User: A methionine on a helix of my target, a GAF domain-containing protein from Agrilactobacillus, is ringed by side chains from a 73-residue minibinder. How do the two fit together?

Target: MVDPVQENNYESLVEEIYQMSHYDFVGIALQNSDALGQIKWRYVRGNTSQRYQRIVLRNGLGIAGLVLRTGQPFYDNDLNRKPQDFMYTPITVVEKLTSAAAIPLLSADHQQVTGVLLAGYRHGENVSHETISNLRYYLRRA

Starting binder: QEFFRNMTREEMKQEAKEMLEEFQKDGSFRFSDEDFSARVNLIDLVKIFLDDDDDDEEILRYLLYAFAYLMNR

The two are predicted to dock like this:
Amino acid sequence: MVDPVQENNYESLVEEIYQMSHYDFVGIALQNSDALGQIKWRYVRGNTSQRYQRIVLRNGLGIAGLVLRTGQPFYDNDLNRKPQDFMYTPITVVEKLTSAAAIPLLSADHQQVTGVLLAGYRHGENVSHETISNLRYYLRRA
Amino acid sequence: QEFFRNMTREEMKQEAKEMLEEFQKDGSFRFSDEDFSARVNLIDLVKIFLDDDDDDEEILRYLLYAFAYLMNR
Repeated sequence: MVDPVQENNYESLVEEIYQMSHYDFVGIALQNSDALGQIKWRYVRGNTSQRYQRIVLRNGLGIAGLVLRTGQPFYDNDLNRKPQDFMYTPITVVEKLTSAAAIPLLSADHQQVTGVLLAGYRHGENVSHETISNLRYYLRRA
Repeated sequence: QEFFRNMTREEMKQEAKEMLEEFQKDGSFRFSDEDFSARVNLIDLVKIFLDDDDDDEEILRYLLYAFAYLMNR
């Protein structure tokens, strides 16, 4: 569970990454504290609509879901080209991303994955291990 | 994709609604199946675009194609 102070930091983190980098979209998904415990996109910048609010991020599906399952970073430079993307990467469909990278957010004791930080592009720019390093850089400073 | 080429936005929305209703009648949801969770994502997207007044015909057309293709496999 993410406490209110940590959530305020995440809002500022998304804002900082978006302002200081050239990503078309930056977002953080976190587990809700409600009875269902669903993982939802909570803080976003560069979004083209409010549709992200209705997405449930599902464990193990797509790059963000794989980050949740494994605690490892993932990226993909070939989004929005296959019917399967509609099943596995809803945020990237809704935001029309062609590439995205994602890293895990961890609990304070580093024992659990509590969320995902994702950034992506709309117009064919590539992400890489350098993108992952950049996201980690901002996360460590937050 | 050609099946939806001549449809208006409203026709596409109506077709998506009918396909969603037919899928839900058939009772195909299962817990703890990764394929089930992926299909729920697709259904959620259909519902988002059915309820949305913003006009994005490109995504809606691809969504209908994906829905028809994946749900009939």

Model: That is the target's M87, which forms a largely nonpolar patch with P83, F86, P90 and V93. The binder's second and third helices cover it, while binder acids pair with the target's R51, R54, R58 and K96. All structures and outcomes here are computed, not measured.

User: Does A38L/D44W improve or worsen binding?

Model: It is predicted to worsen it greatly. Binder A38 originally nestles against target M87 and Y88, and binder D44 forms a salt bridge with target R58. The variant has no reliable pose, perhaps through crowding, the lost charge, or both.

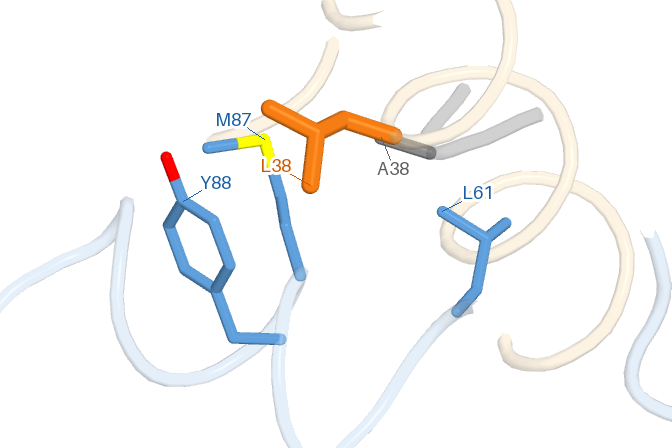
A38L beside target L61, M87 and Y88, with the old side chain gray, the new one orange and target residues blue. These views use one predicted model apiece and draw its polar contacts as dashes; the text counts only contacts that most of the models share.

User: Does E34A/D51E/L63F weaken or strengthen binding?

Model: Neither; predicted binding is steady. Binder A34 only grazes target L61, but binder S37 takes up contact there. E51 keeps the salt bridge to target R54, and F63 still meets target F86. The starting design remains the current lead.

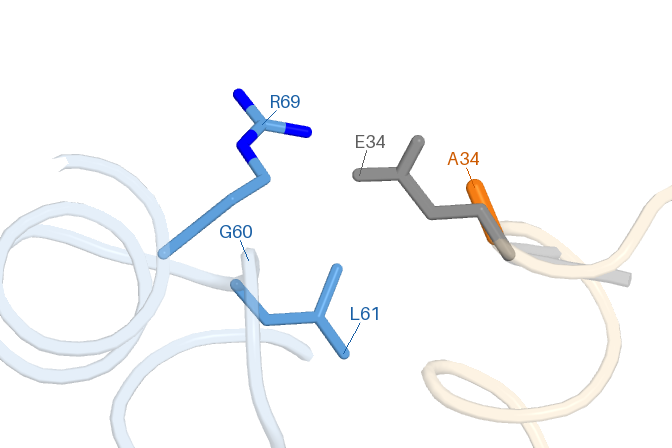
E34A with target G60, L61 and R69.

User: F29S/V40L/F49Y: good idea or bad idea?

Model: Good idea; predicted affinity rises, and this becomes the current lead. Binder position 29 stays off the interface, L40 brushes target R58 as valine did, and Y49 lies against target R51 and V94 like phenylalanine. Tyrosine's hydroxyl may suit an arginine neighbour, but these contacts don't explain the gain.

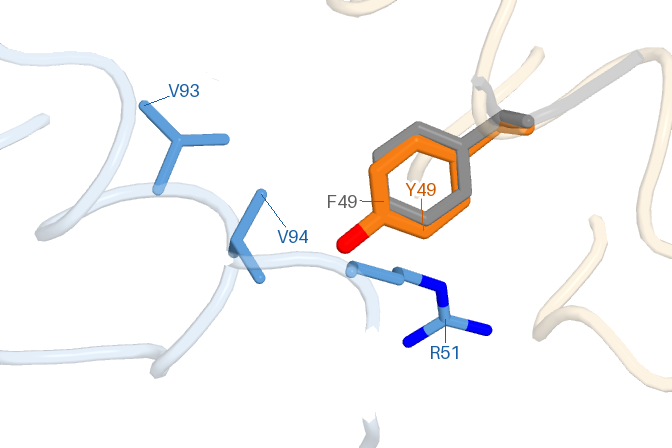
F49Y with target R51, V93 and V94.

User: How does S37G/D52E/Y69I affect the bound state?

Model: It is predicted to be destabilised. Binder position 37 remains marginal and E52 keeps the salt bridge to target R51. Isoleucine at 69 loses the tyrosine's contact with target P83, a possible cost, since aromatic rings stack well on proline.

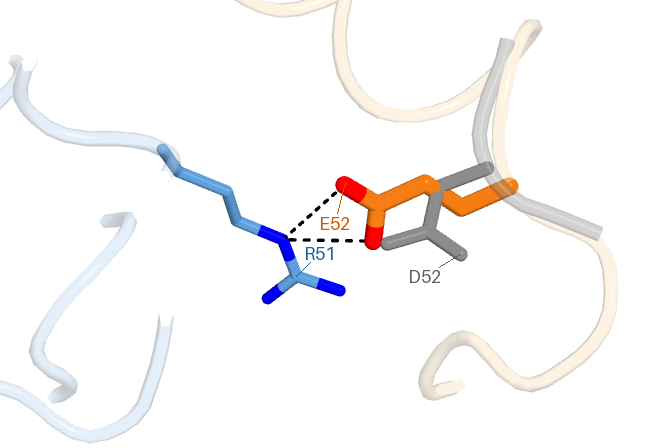
D52E with target R51.

User: Does L40E/N41Y/D51Y make the binder stick better?

Model: No, predicted binding is much worse, and the model finds no convincing placement. In the current lead, binder N41 hydrogen-bonds to target R58 and the backbone of M87, an arrangement a bulky tyrosine is unlikely to copy. D51Y also removes the charge facing target R54, so the blame can't be assigned.

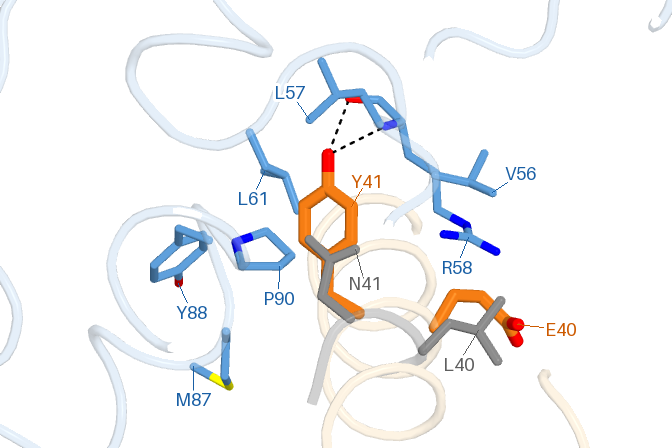
N41Y and L40E near target R58, M87 and P90.

User: Does S37G/D52E alone improve or worsen binding?

Model: Neither; it looks neutral in the prediction and is not kept. Glutamate preserves the salt bridge with target R51, and glycine still skims target R58 and L61. This points to Y69I as the liability in round 4, at least in that combination.

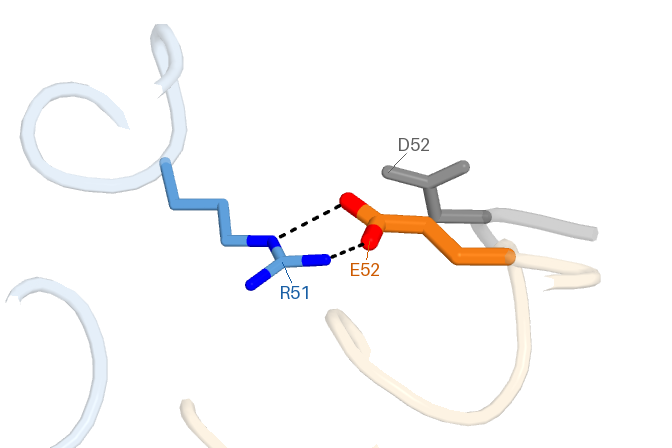
D52E beside target R51.

User: Does A38L/L45E/Y65R weaken or strengthen binding?

Model: It weakens predicted binding sharply, leaving no dependable pose. Binder L45 normally covers target P90 and V93, where burying a glutamate would be costly. The variant also enlarges position 38 beside target M87 and removes the binder's ring from target P83.

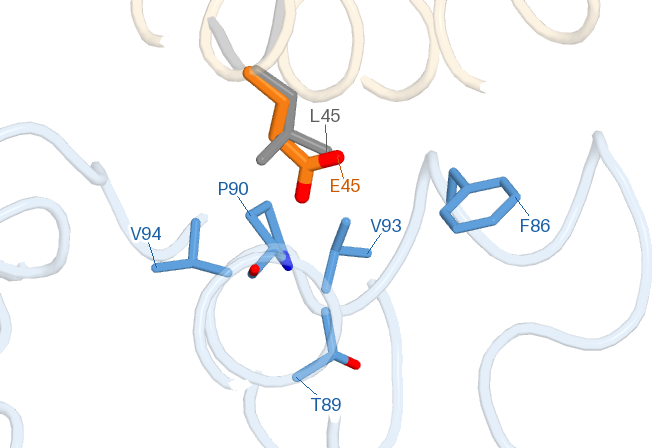
L45E laid onto the earlier design's pose, with target F86, P90 and V93.

User: A38K/L42A/L45I: good idea or bad idea?

Model: Bad idea; predicted binding drops steeply. Binder K38 reaches target Y88 as well as L61 and M87, and I45 adds target F86 to P90 and V93. However, A42 gives up leucine's contact with target M87 for F86, including a backbone hydrogen bond. New contacts may not make up for a poorer fit around the methionine.

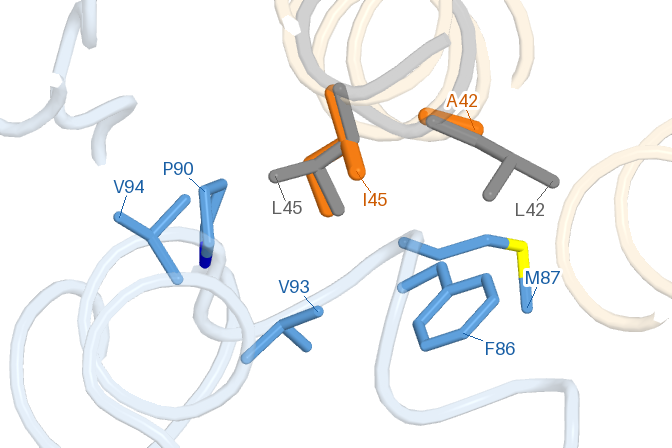
L45I and L42A with target F86, M87, P90 and V93.

User: What does A38M/N41M/Y65W do to the bound state?

Model: It is strongly destabilised in the model. Binder M41 touches target L61, Y88 and P90 but loses asparagine's hydrogen bonds to R58 and M87. M38 also leaves target M87, while W65 stays on target P83. Losing the polar anchor is a plausible cause.

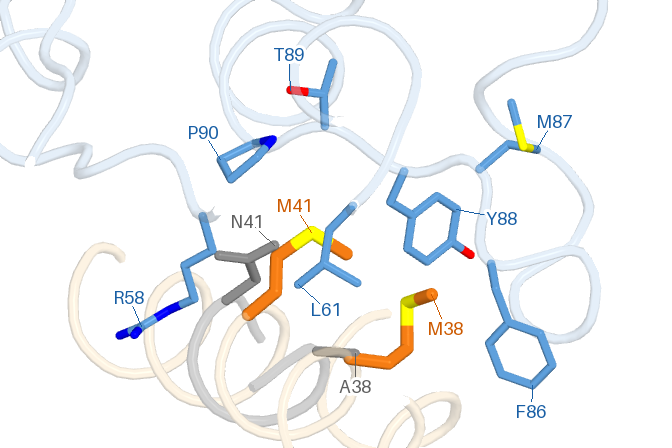
N41M and A38M near target R58, L61, M87 and Y88.

User: Does D44N/Y49F make the binder stick better?

Model: No, it is expected to bind worse. Binder N44 trades the salt bridge with target R58 for hydrogen bonds to the backbone of target R54 and V56, and binder N41 loses its bond to R58 too. F49 keeps the same neighbours. The missing charge is suspect, though the missing hydroxyl could also matter.

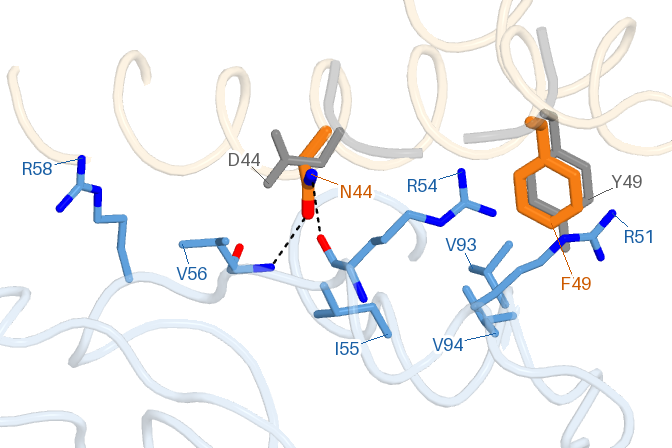
Y49F and D44N with target R51, R54, V56 and R58.

User: Does A38D/N41L/I48V improve or worsen binding?

Model: It worsens predicted binding severely, with no trustworthy pose. Aspartate brings charge to a spot beside target M87, leucine cannot make the side-chain hydrogen bonds of binder N41, and valine shortens the group lying against target R51 and R54. Any could contribute.

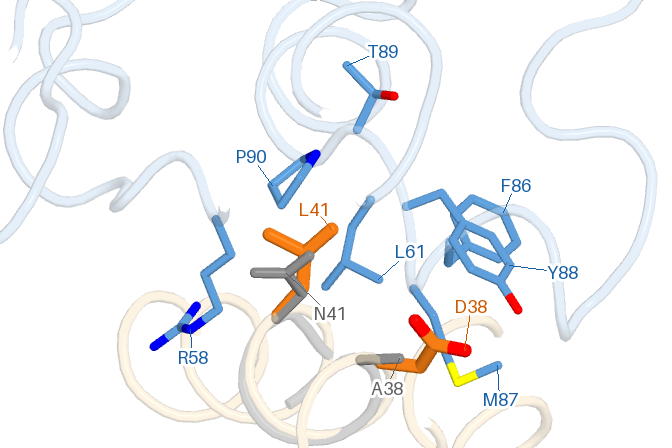
N41L and A38D laid onto the earlier design's pose, near target R58, M87 and P90.

User: Does L45F/D55H weaken or strengthen binding?

Model: It weakens it greatly in the prediction, and the binder's placement becomes uncertain. Phenylalanine may be too large for leucine's seat on target P90 and V93, but histidine also removes the acid that pairs binder position 55 with target R51.

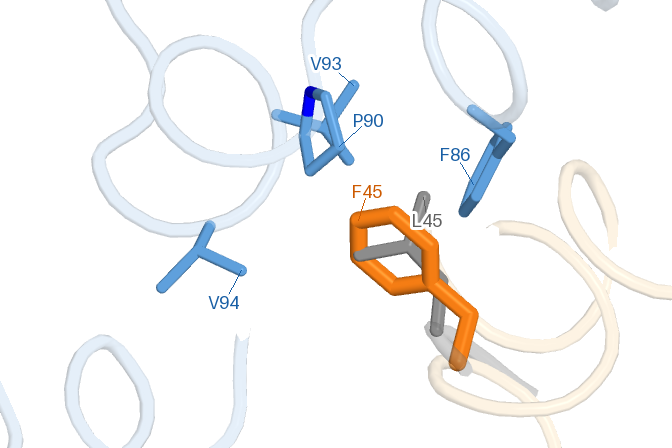
L45F with target F86, P90, V93 and V94.

User: R39A/R61Q/Y69I: good idea or bad idea?

Model: Good idea; computed affinity rises, making this the current lead. Binder A39 drops arginine's contact with target M87, position 61 stays off the interface, and I69 leaves target P83 to graze Q84. These losses don't explain the gain. Removing binder arginines might ease repulsion from a positively charged site, and Y69I is evidently tolerable in this company.

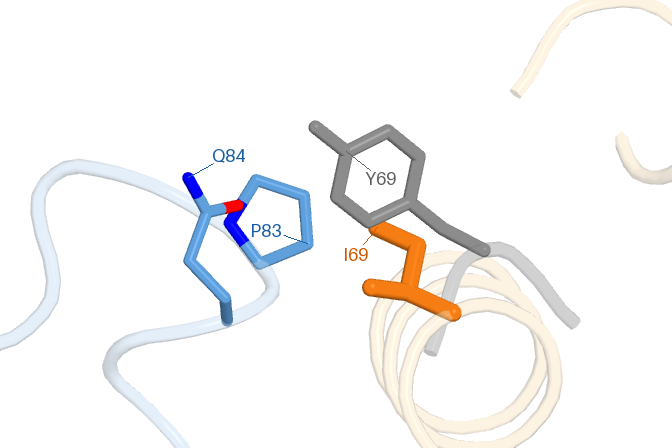
Y69I with target P83 and Q84.

User: How would you characterise the impact of A38G/L63S on the bound state?

Model: It is predicted to be stabilised, and this becomes the current lead. Both smaller residues touch the target only lightly, G38 at L61 and M87, and S63 at F86. Meanwhile binder L45 gains target F86, binder I59 gains target V93, and binder D51 replaces D52 in pairing with target R54. Less bulk may let the helices settle, though neither mutation is tested alone.

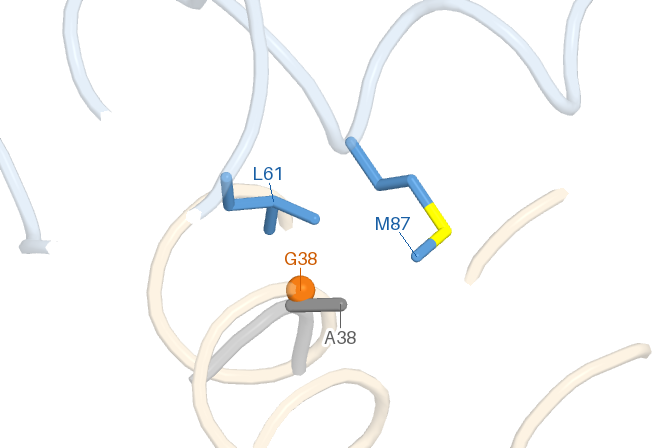
A38G with target L61 and M87.

User: Does G27P/S37G/I59V make the binder stick better?

Model: No, modelled binding is worse. Binder V59 keeps target F86 and V93, G37 stays peripheral, and P27 is off the interface. Yet the hydrogen bonds from binder L40 to target R58 and from binder D44 to target V56 disappear. Stiffening a loop or loosening a helix could be responsible.

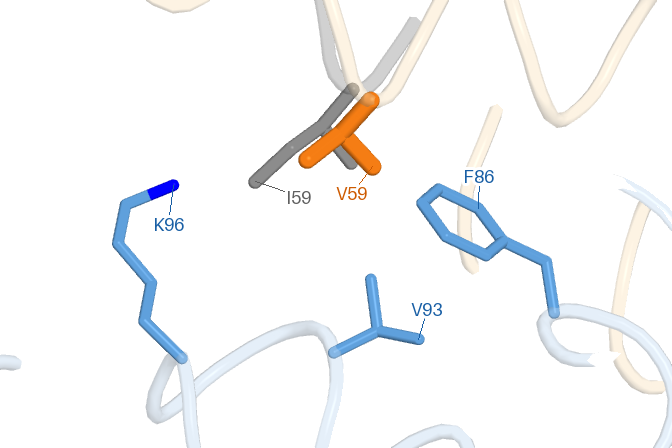
I59V with target F86, V93 and K96.

User: Does L20K/L64Y improve or worsen binding?

Model: It is predicted to worsen it greatly. Neither binder position holds the target before or after, yet binder N41 loses contact with target M87 and P90, and binder D44 loses its bond to target V56. The leucines may support the binder's own core, and with it the shape of the binding face.

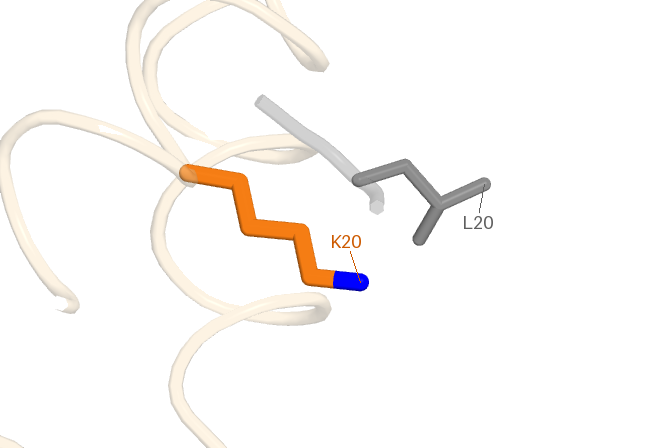
L20K with the old binder laid onto the new pose and no target residue close enough to draw.

User: Does R5K/I59V weaken or strengthen binding?

Model: Neither; computed binding holds steady, so the current lead stands. Binder position 5 remains off the interface, and valine covers target F86 and V93 as isoleucine does. That suggests G27P or S37G, more than I59V, explains round 15.

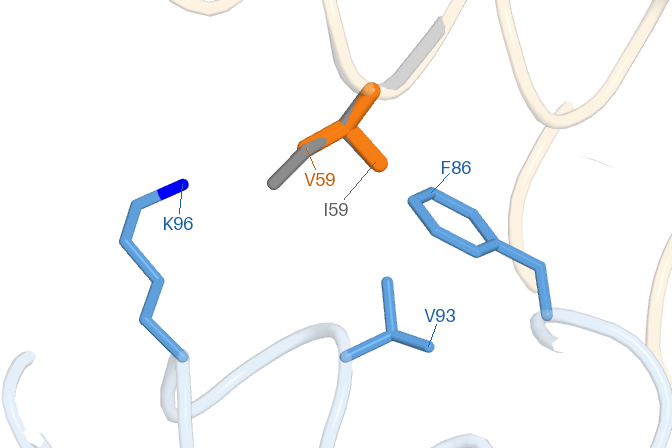
I59V beside target F86, V93 and K96.

User: K13A/S37G/D52E: good idea or bad idea?

Model: Bad idea; predicted binding falls a long way. Binder E52 retains target R51, but the pose shifts: G37 now grazes target M87, binder L45 leaves target V93, and the hydrogen bonds from binder L40 and D44 to target R58 and V56 go. S37G/D52E is neutral in round 6, so K13A may act indirectly from outside the interface, or G37 may be too flexible now that it adjoins G38.

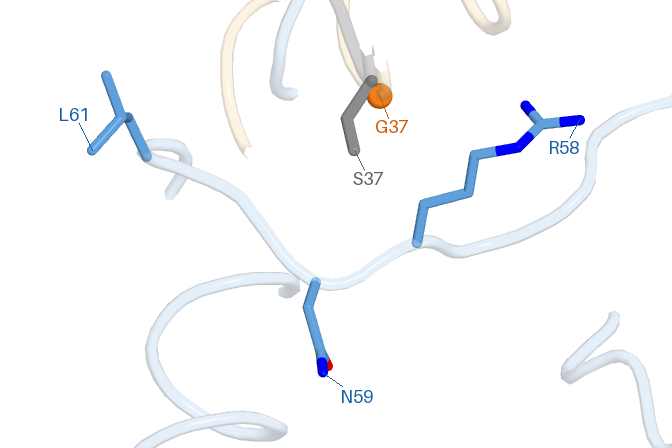
S37G with target R58, N59 and L61.

User: Which design comes out best, and what does this target want?

Model: The round 14 design, carrying F29S/A38G/R39A/V40L/F49Y/R61Q/L63S/Y69I. It is predicted to bind far better than the start, with a confidently modelled interface.

Final binder: QEFFRNMTREEMKQEAKEMLEEFQKDGSSRFSDEDFSGALNLIDLVKIYLDDDDDDEEILQYSLYAFAILMNR

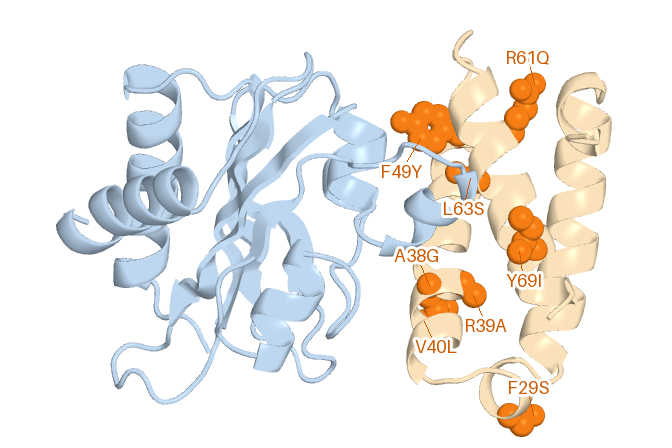
The final complex, with the target pale blue, the binder pale orange and side chains that differ from the start as orange spheres.

The predictions favor a snug nonpolar centre. Binder L42 and L45 cover target F86, M87, P90 and V93, supported by isoleucine or valine at 59 and by Y62 and Y65 at target P83. Position 38, beside target M87, does best with glycine or alanine. Binder N41 supplies hydrogen bonds to target R58 and the M87 backbone.

Around that centre they favor acids: binder D44 for target R58, an acid at 51 for target R54, loop acids for target R51, and D56 for target K96. Binder I48 and Y49 lie against target R51, with the tyrosine also hydrogen-bonding to it in the final model.

They argue against enlarging position 38, replacing N41 or L45, neutralising D44, and disturbing leucines that may support the binder's fold. Because mutations come in groups, these preferences are inferences from recurring patterns, and whether any design really binds is unknown.